# A three-helix minibinder on an actinomycete ATPase

The surface we are looking at belongs to an ATPase from Actinomycetes. It is mostly helical, with a few loops, and mixes aromatic and aliphatic side chains with polar and charged ones. A minibinder of 73 residues lies across it.

The target sequence: MPLDIAKFNSAYSDARGRVRREGSEVEEEQTRLRDLVPEDASAEHLEWANALIASLAEPAAPPREYSELYHEAAQIQAAAYAIDGTVEEQVEALSTARRRIWEIADRAAPEEAPDIRAMTRSMEHVESGLRDPLWPAEGQSGQDS

The starting binder: SKEKYKQILKDLVENFKQQVEAGADEEYLKRMLKVIKKYMKKIKELGLEDFVYKILFELAKYEDEYKEILKEE

Structure prediction before any mutation:
Amino acid sequence: MPLDIAKFNSAYSDARGRVRREGSEVEEEQTRLRDLVPEDASAEHLEWANALIASLAEPAAPPREYSELYHEAAQIQAAAYAIDGTVEEQVEALSTARRRIWEIADRAAPEEAPDIRAMTRSMEHVESGLRDPLWPAEGQSGQDS
Amino acid sequence: SKEKYKQILKDLVENFKQQVEAGADEEYLKRMLKVIKKYMKKIKELGLEDFVYKILFELAKYEDEYKEILKEE
């Protein structure tokens, strides 16, 4: 019987909330989640579910404090990801956003500028993926050059 | 090849994780999740559904703000 992924993930999210906000015991929550995993689930599904179950014992890392410039750069990145259009239009939006983020990094404090520039690396990965001829089957009308 | 589609989705998810760990505003995270959902849908249509499930398991670690996406799929 296959693992019901949606049910498991919802139960995991609830269990995580109880551990972190209500002080529930980690081992009790882990036991409840294991009961949702069929013994005959695929090896890959077992591996993924067990990793989530184990993660309940991991302490939450607090988010780091970042400047308004960092958040401005993150917003530019997020807006570029929302652009619909041809592959070329999406790539141009990401390329333009990367230049804007780099300009923000030039204004940032020296200890934060590298973190802002690092955003452009992730966007470069997305641009590279968008140029894959197999991926943009709907955009193959001259956008695969 | 289908492996490049997997890599694109991995890159999107890794970027989202970085922004969560950096404490990005919820509005920004929602925009990123919309992109991830769009790509999960396309990848699922290409027959790579098991990889989409792997991504859903990875995303389950991240706070309630993306529960709506997880519940829909």

Plausible as they may look, all the structures and binding effects here are computed, not measured. We compare each candidate with the reference, the best design so far. Mutations are always in the binder, and the residues they contact are always the target's.

## Around the target's Arg64, Tyr70 and Leu52

We begin with p.Glu21Val, p.Ala22Leu and p.Ala60Gly, which together are predicted to bind far more weakly. In the reference, binder Glu21 grazes Arg64, Ala22 rests against Tyr66 and Tyr70, and Ala60 against Asn9, Tyr12 and Leu52. The candidate has no reliable pose. Leucine may crowd the tyrosines and glycine may loosen helix 3, but we cannot separate the effects.

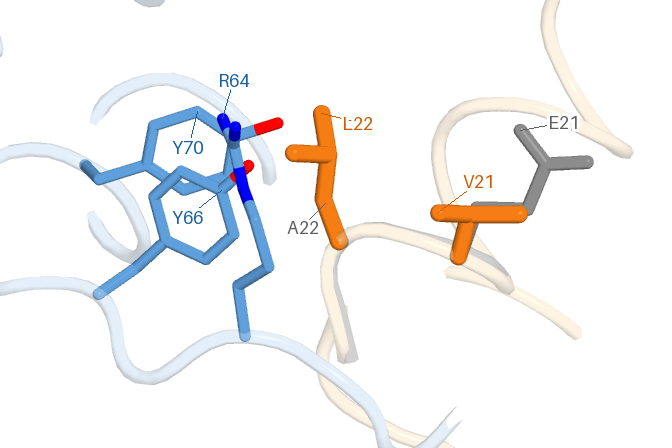
Here p.Ala22Leu and p.Glu21Val are laid onto the earlier design's pose near target Arg64, Tyr66 and Tyr70, with old side chains gray, new ones orange and target residues blue. The close-ups each come from a single predicted structure, whose polar contacts are dashed; the text follows the consensus of the predictions, so the two can differ.

Combining p.Glu21Val, p.Ala22Gly and p.Phe57Glu is computed to be unfavorable, and again the pose is uncertain. Binder Phe57 normally sits among Leu3, Ile5, Phe8, Trp48, Ala49 and Leu52. A carboxylate would suit that greasy pocket poorly, although glycine also removes the methyl group facing the tyrosines.

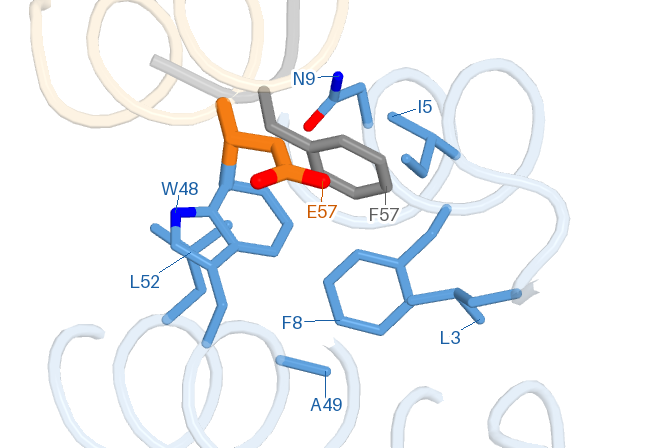
Mutation p.Phe57Glu with target Leu3, Ile5, Phe8, Trp48 and Leu52.

On its own, p.Glu21Arg is predicted to bind more tightly. Where glutamate only brushed Arg64, arginine packs against it and forms a hydrogen bond between the backbones. Binder Gln18 also gains hydrogen bonds to Tyr70 and the Asp115 backbone. Two arginines hardly complement each other in charge, so the benefit probably comes from closer seating. This becomes the reference.

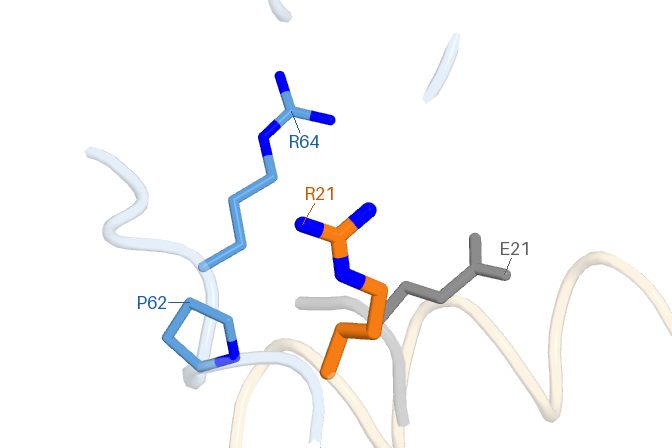
Mutation p.Glu21Arg beside target Pro62 and Arg64.

With p.Asp11Ser, p.Arg21Glu and p.Tyr28Phe, predicted binding is about unchanged. Binder position 11 trades a hydrogen bond to His125 for bonds to Ser122. Glu21 keeps the backbone bond to Arg64 and adds a salt bridge, while Phe28 loses the tyrosine's hydrogen bond to Gln77 and its packing on Tyr81. Gains and losses may cancel, and the reference stays.

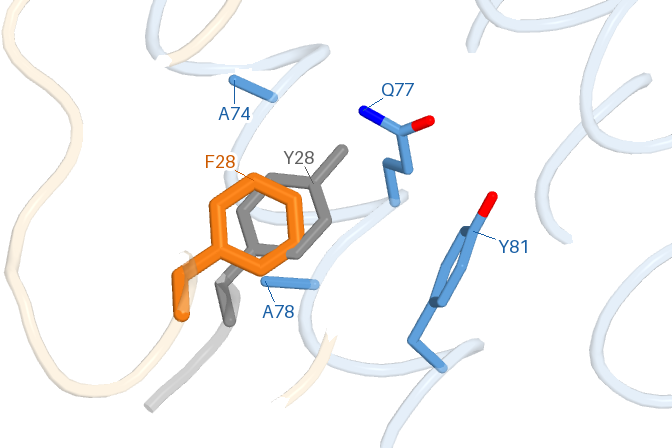
Mutation p.Tyr28Phe with target Ala74, Gln77, Ala78 and Tyr81.

## Near the target's His125, Trp135 and Tyr81

The candidate with p.Ile8Phe, p.Leu46Val and p.Tyr62Arg is far inferior by the score and cannot be placed with confidence. In the reference, binder Ile8 lies against His125, Tyr62 just reaches Arg16, and Leu46 has no lasting target contact. A ring could be too bulky at position 8, or the other mutations could disturb the binder's fold.

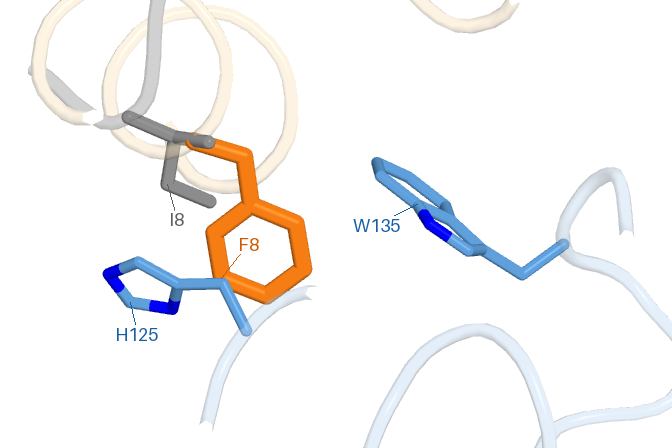
Mutation p.Ile8Phe near target His125 and Trp135.

Next, p.Gln19Thr, p.Tyr39Met and p.Tyr53Trp are predicted to destabilize the complex severely. Binder Gln19 had a hydrogen bond to Tyr70, Tyr39 had one to Trp135, and Tyr53 leaned on Ile5 and Trp48. Threonine is shorter, methionine lacks the hydroxyl and tryptophan needs more room. Without a dependable pose, each remains a suspect.

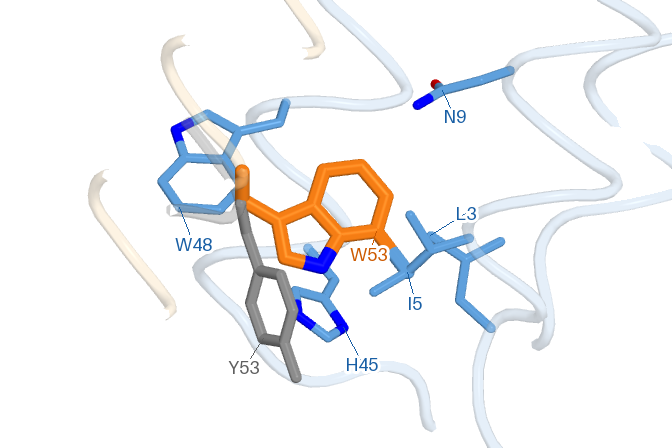
Mutation p.Tyr53Trp with target Ile5, His45 and Trp48.

The single mutation p.Arg31Gly is computed to be unfavorable. Binder Arg31 packed against Tyr81 and Ala82, whereas glycine scarcely reaches Tyr81. Helix 1 contacts also rearrange, with Gln18 losing its bond to the Asp115 backbone. We can infer that this spot benefits from side-chain carbons covering the target.

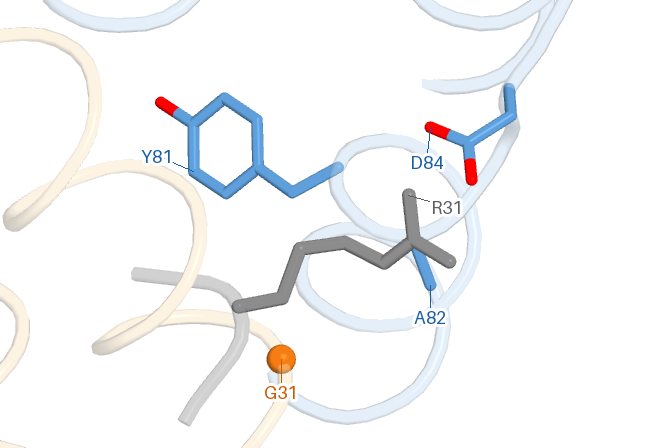
Mutation p.Arg31Gly beside target Tyr81, Ala82 and Asp84.

Together, p.Gln18Met, p.Lys61Met and p.Asp64Phe are predicted to bind more weakly. Binder Met18 still touches Asp115 but gives up the hydrogen bonds to its backbone and to Tyr70. Met61 keeps Leu52 but loses Tyr12 and the bond to Arg16, and Phe64 forfeits a salt bridge with the target's Arg21. The hydrophobic replacements seem to offer too little in return.

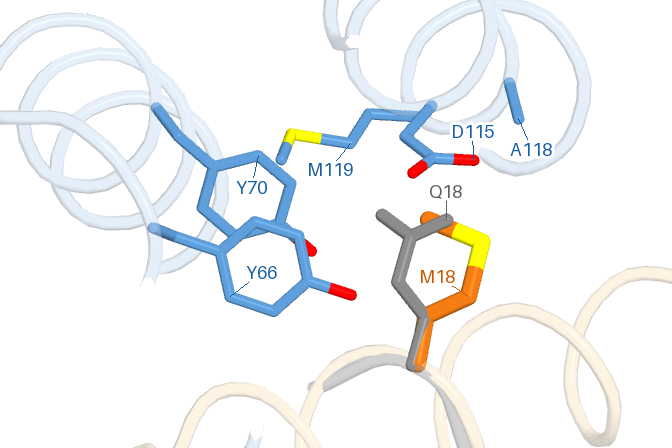
Mutation p.Gln18Met with target Tyr66, Tyr70 and Asp115.

The pair p.Arg31Pro and p.Val35Gln is predicted to stabilize the complex. Binder Pro31 keeps Tyr81 and Ala82 and adds Ala78, its compact ring supplying carbons that glycine lacked. Val35 had only skimmed Val126, but the longer, polar Gln35 lies against Tyr81 and hydrogen-bonds to its backbone. Either mutation could be responsible, and both enter the reference.

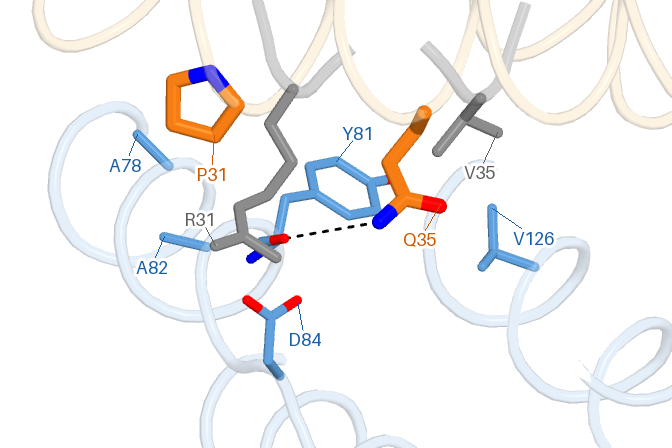
Mutations p.Arg31Pro and p.Val35Gln with target Ala78, Tyr81, Ala82 and Val126.

## Around the target's His45 and Ser122

Now take p.Arg21Asp, p.Met32Pro and p.Tyr53Asp, a combination that is superior by the score. Binder Asp53 keeps the contact with Ile5 and adds packing and a hydrogen bond with His45, a natural partner for a carboxylate. Pro32 settles on Tyr81, which methionine only grazed. Asp21 loses the backbone bond to Arg64, so that bond appears dispensable here. All three mutations carry forward.

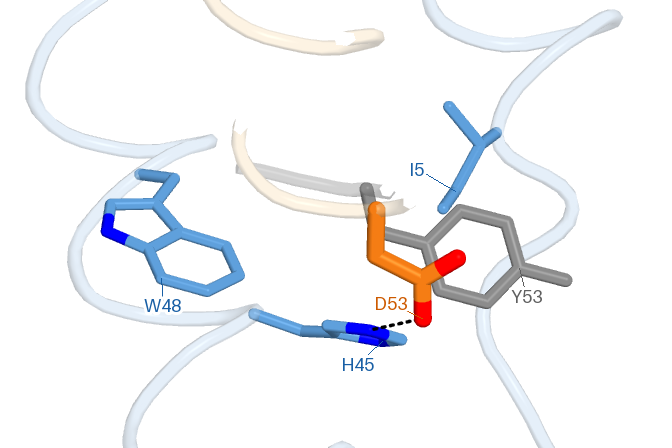
Mutation p.Tyr53Asp with target Ile5, His45 and Trp48.

Adding p.Asp11Ser, p.Lys42Ile and p.Leu56Lys gives a candidate predicted to bind more tightly. Binder Ser11 nestles against Ser122 and His125, giving up the aspartate's hydrogen bond to His125 and its contact with Arg121. Ile42 touches Trp135 as lysine did, and Lys56 keeps leucine's contacts with Ile5 and Asn9. These changes explain little, though binder Tyr5 newly packs on Leu134 and bonds to its backbone. This is now the reference.

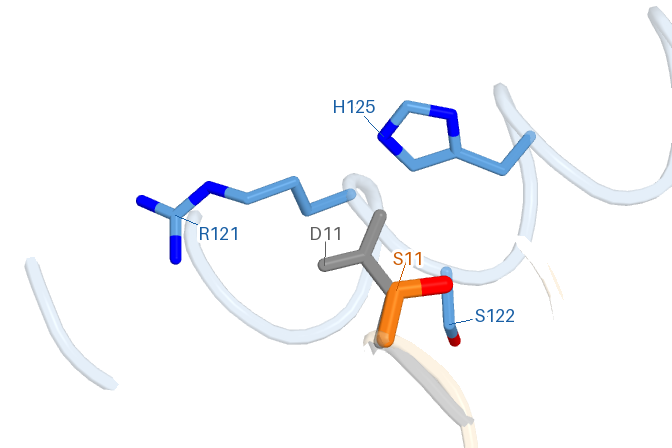
Mutation p.Asp11Ser with target Arg121, Ser122 and His125.

The mutation p.Ile43Val leaves predicted binding essentially the same. Neither side chain makes steady contact with the target, so losing one carbon presumably matters little. Binder Tyr28 gains a hydrogen bond to Gln75, but the reference is unchanged.

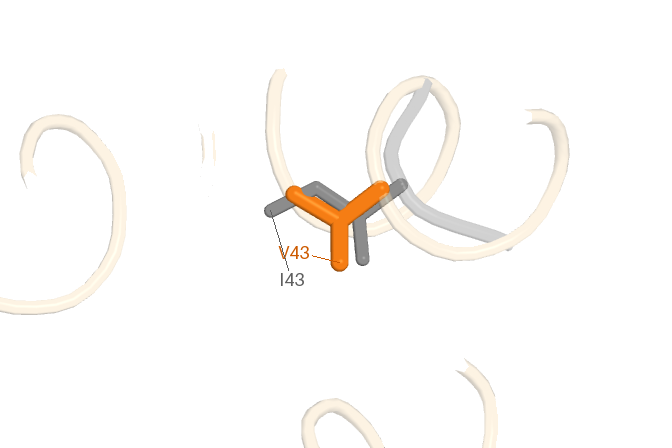
Mutation p.Ile43Val, with no target residue close enough to draw.

## The target's Val126 and the Ile5 patch

The combination of p.Leu12Val, p.Asp53Phe and p.Ala60His is computed to be strongly unfavorable. Binder Leu12 spanned Tyr81, Ser122 and Val126, which the shorter valine hardly reaches. Phe53 retains Ile5 but loses His45. His60 keeps Asn9 while losing Tyr12 and Leu52, and binder Lys56 loses its contacts too, suggesting that added bulk lifts helix 3.

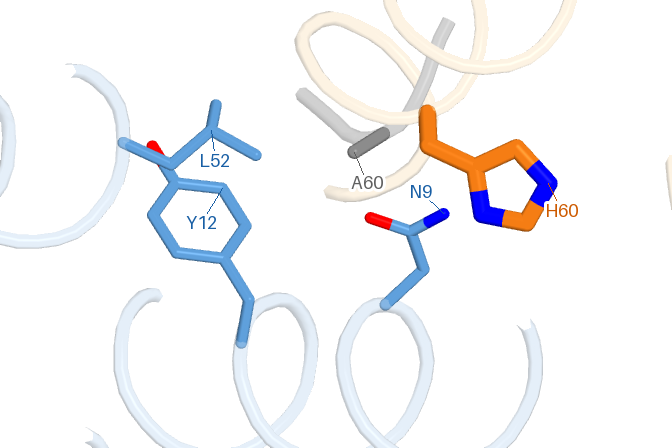
Mutation p.Ala60His with target Asn9, Tyr12 and Leu52.

With p.Leu12Tyr, p.Asp50Glu and p.Phe57Glu, the candidate is predicted to bind much more weakly, and no trustworthy pose emerges. Binder Asp50 had only a glancing contact with Trp48, but Leu12 and Phe57 were both well packed. Charge in the hydrophobic pocket is again a likely cost, though the larger residue at position 12 may contribute.

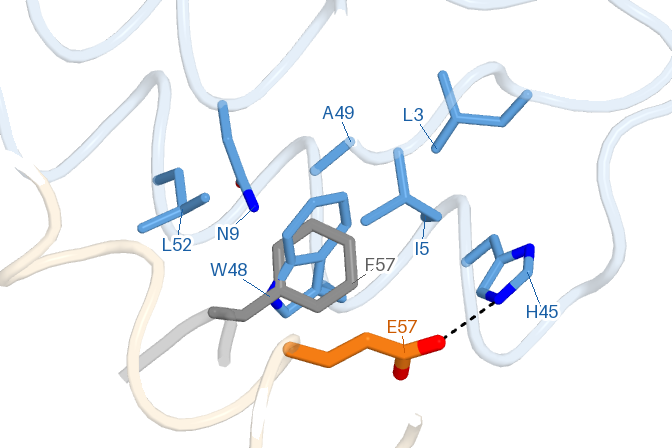
Mutation p.Phe57Glu with target Leu3, Ile5, His45, Trp48 and Leu52.

The set p.Leu12Tyr, p.Asp53Thr and p.Asp64Thr is predicted to destabilize the complex greatly. Binder Tyr12 holds Tyr81 and Val126 but loses Ser122. Thr53 adds packing on Trp48 yet drops the hydrogen bond to His45, and Thr64 loses a faint contact with Ser13. Binder Tyr5 also leaves Leu134 and Ile8 leaves His125, perhaps because the new ring displaces helix 1.

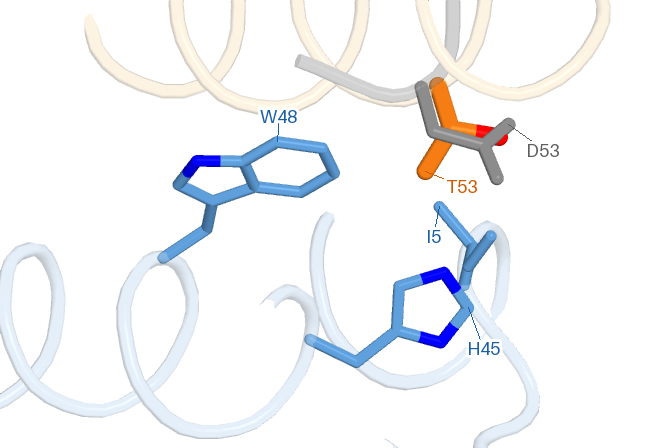
Mutation p.Asp53Thr with target Ile5, His45 and Trp48.

Introducing p.Lys4Ala, p.Gln7Ser and p.Pro32Ala makes a candidate that is inferior by the score. Binder Ala4 cannot form lysine's salt bridge with Asp132, Ser7 pulls back from His125, and Ala32 retains only a trace of contact with Tyr81. Each side chain is smaller, so lost reach is a reasonable shared explanation.

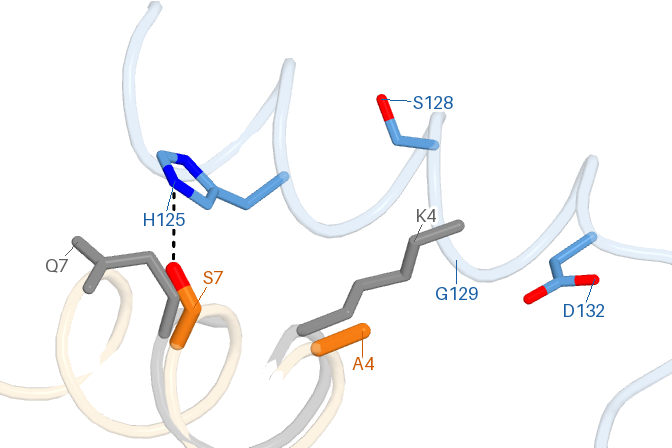
Mutations p.Lys4Ala and p.Gln7Ser near target His125, Ser128, Gly129 and Asp132.

Alone, p.Ile8Asp is predicted to bind more weakly. Binder Ile8 packed against His125 and Val126, whereas aspartate hydrogen-bonds to His125 and loses Val126. The nearby links from binder Lys4 to Asp132 and Tyr5 to the Leu134 backbone also disappear. The new hydrogen bond apparently does not repay the lost hydrophobic fit, and the reference stands.

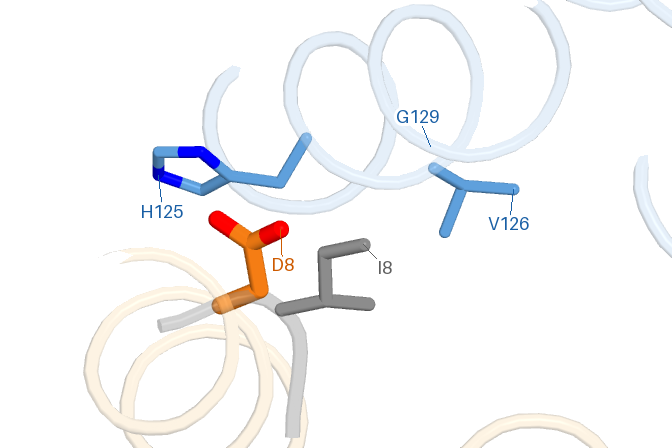
Mutation p.Ile8Asp with target His125, Val126 and Gly129.

## The whole interface

The best design is the reference that emerged from p.Asp11Ser, p.Lys42Ile and p.Leu56Lys. Relative to the start, it also carries p.Glu21Asp, p.Arg31Pro, p.Met32Pro, p.Val35Gln and p.Tyr53Asp. It is predicted to bind far more tightly than the starting binder, with a confidently modelled interface.

Its sequence: SKEKYKQILKSLVENFKQQVDAGADEEYLKPPLKQIKKYMKIIKELGLEDFVDKIKFELAKYEDEYKEILKEE

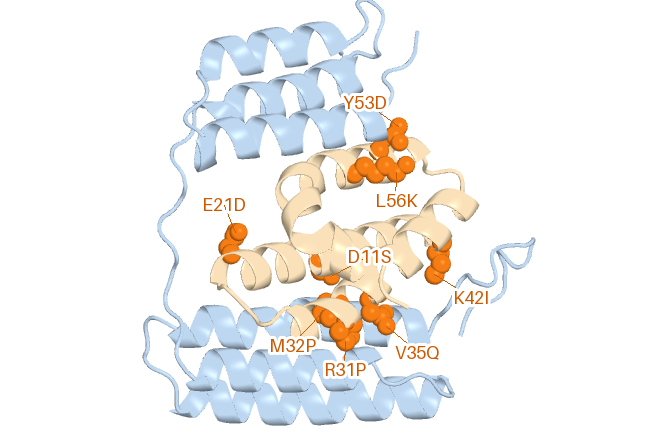
The whole final complex, with the target pale blue, the binder pale orange and side chains that differ from the start as orange spheres.

So what does this target want? On binder helix 3, the predictions favor an aromatic Phe57 in the hydrophobic pocket, a small Ala60 against Tyr12 and Leu52, and a polar Asp53 facing His45. On helix 2, they favor compact Pro31 and Pro32 against Tyr81, with Gln35 reaching its backbone. On helix 1, they favor aliphatic Ile8 and Leu12 over Val126 and a small Ala22 by the target's Tyr66 and Tyr70. Polar partners complete the fit: binder Lys4 for Asp132, Tyr5 for the Leu134 backbone, Gln18 for Tyr70, and Asn15 and Gln19 for Gln77.

Most of these preferences come from grouped mutations and remain inferences. Single mutations argue directly against aspartate at binder position 8 and glycine at 31. More tentatively, the predictions favor avoiding charge at 57, resizing the side chains at 12, 22 and 60, and exchanging hydrogen-bonding residues for hydrophobic ones that add no packing.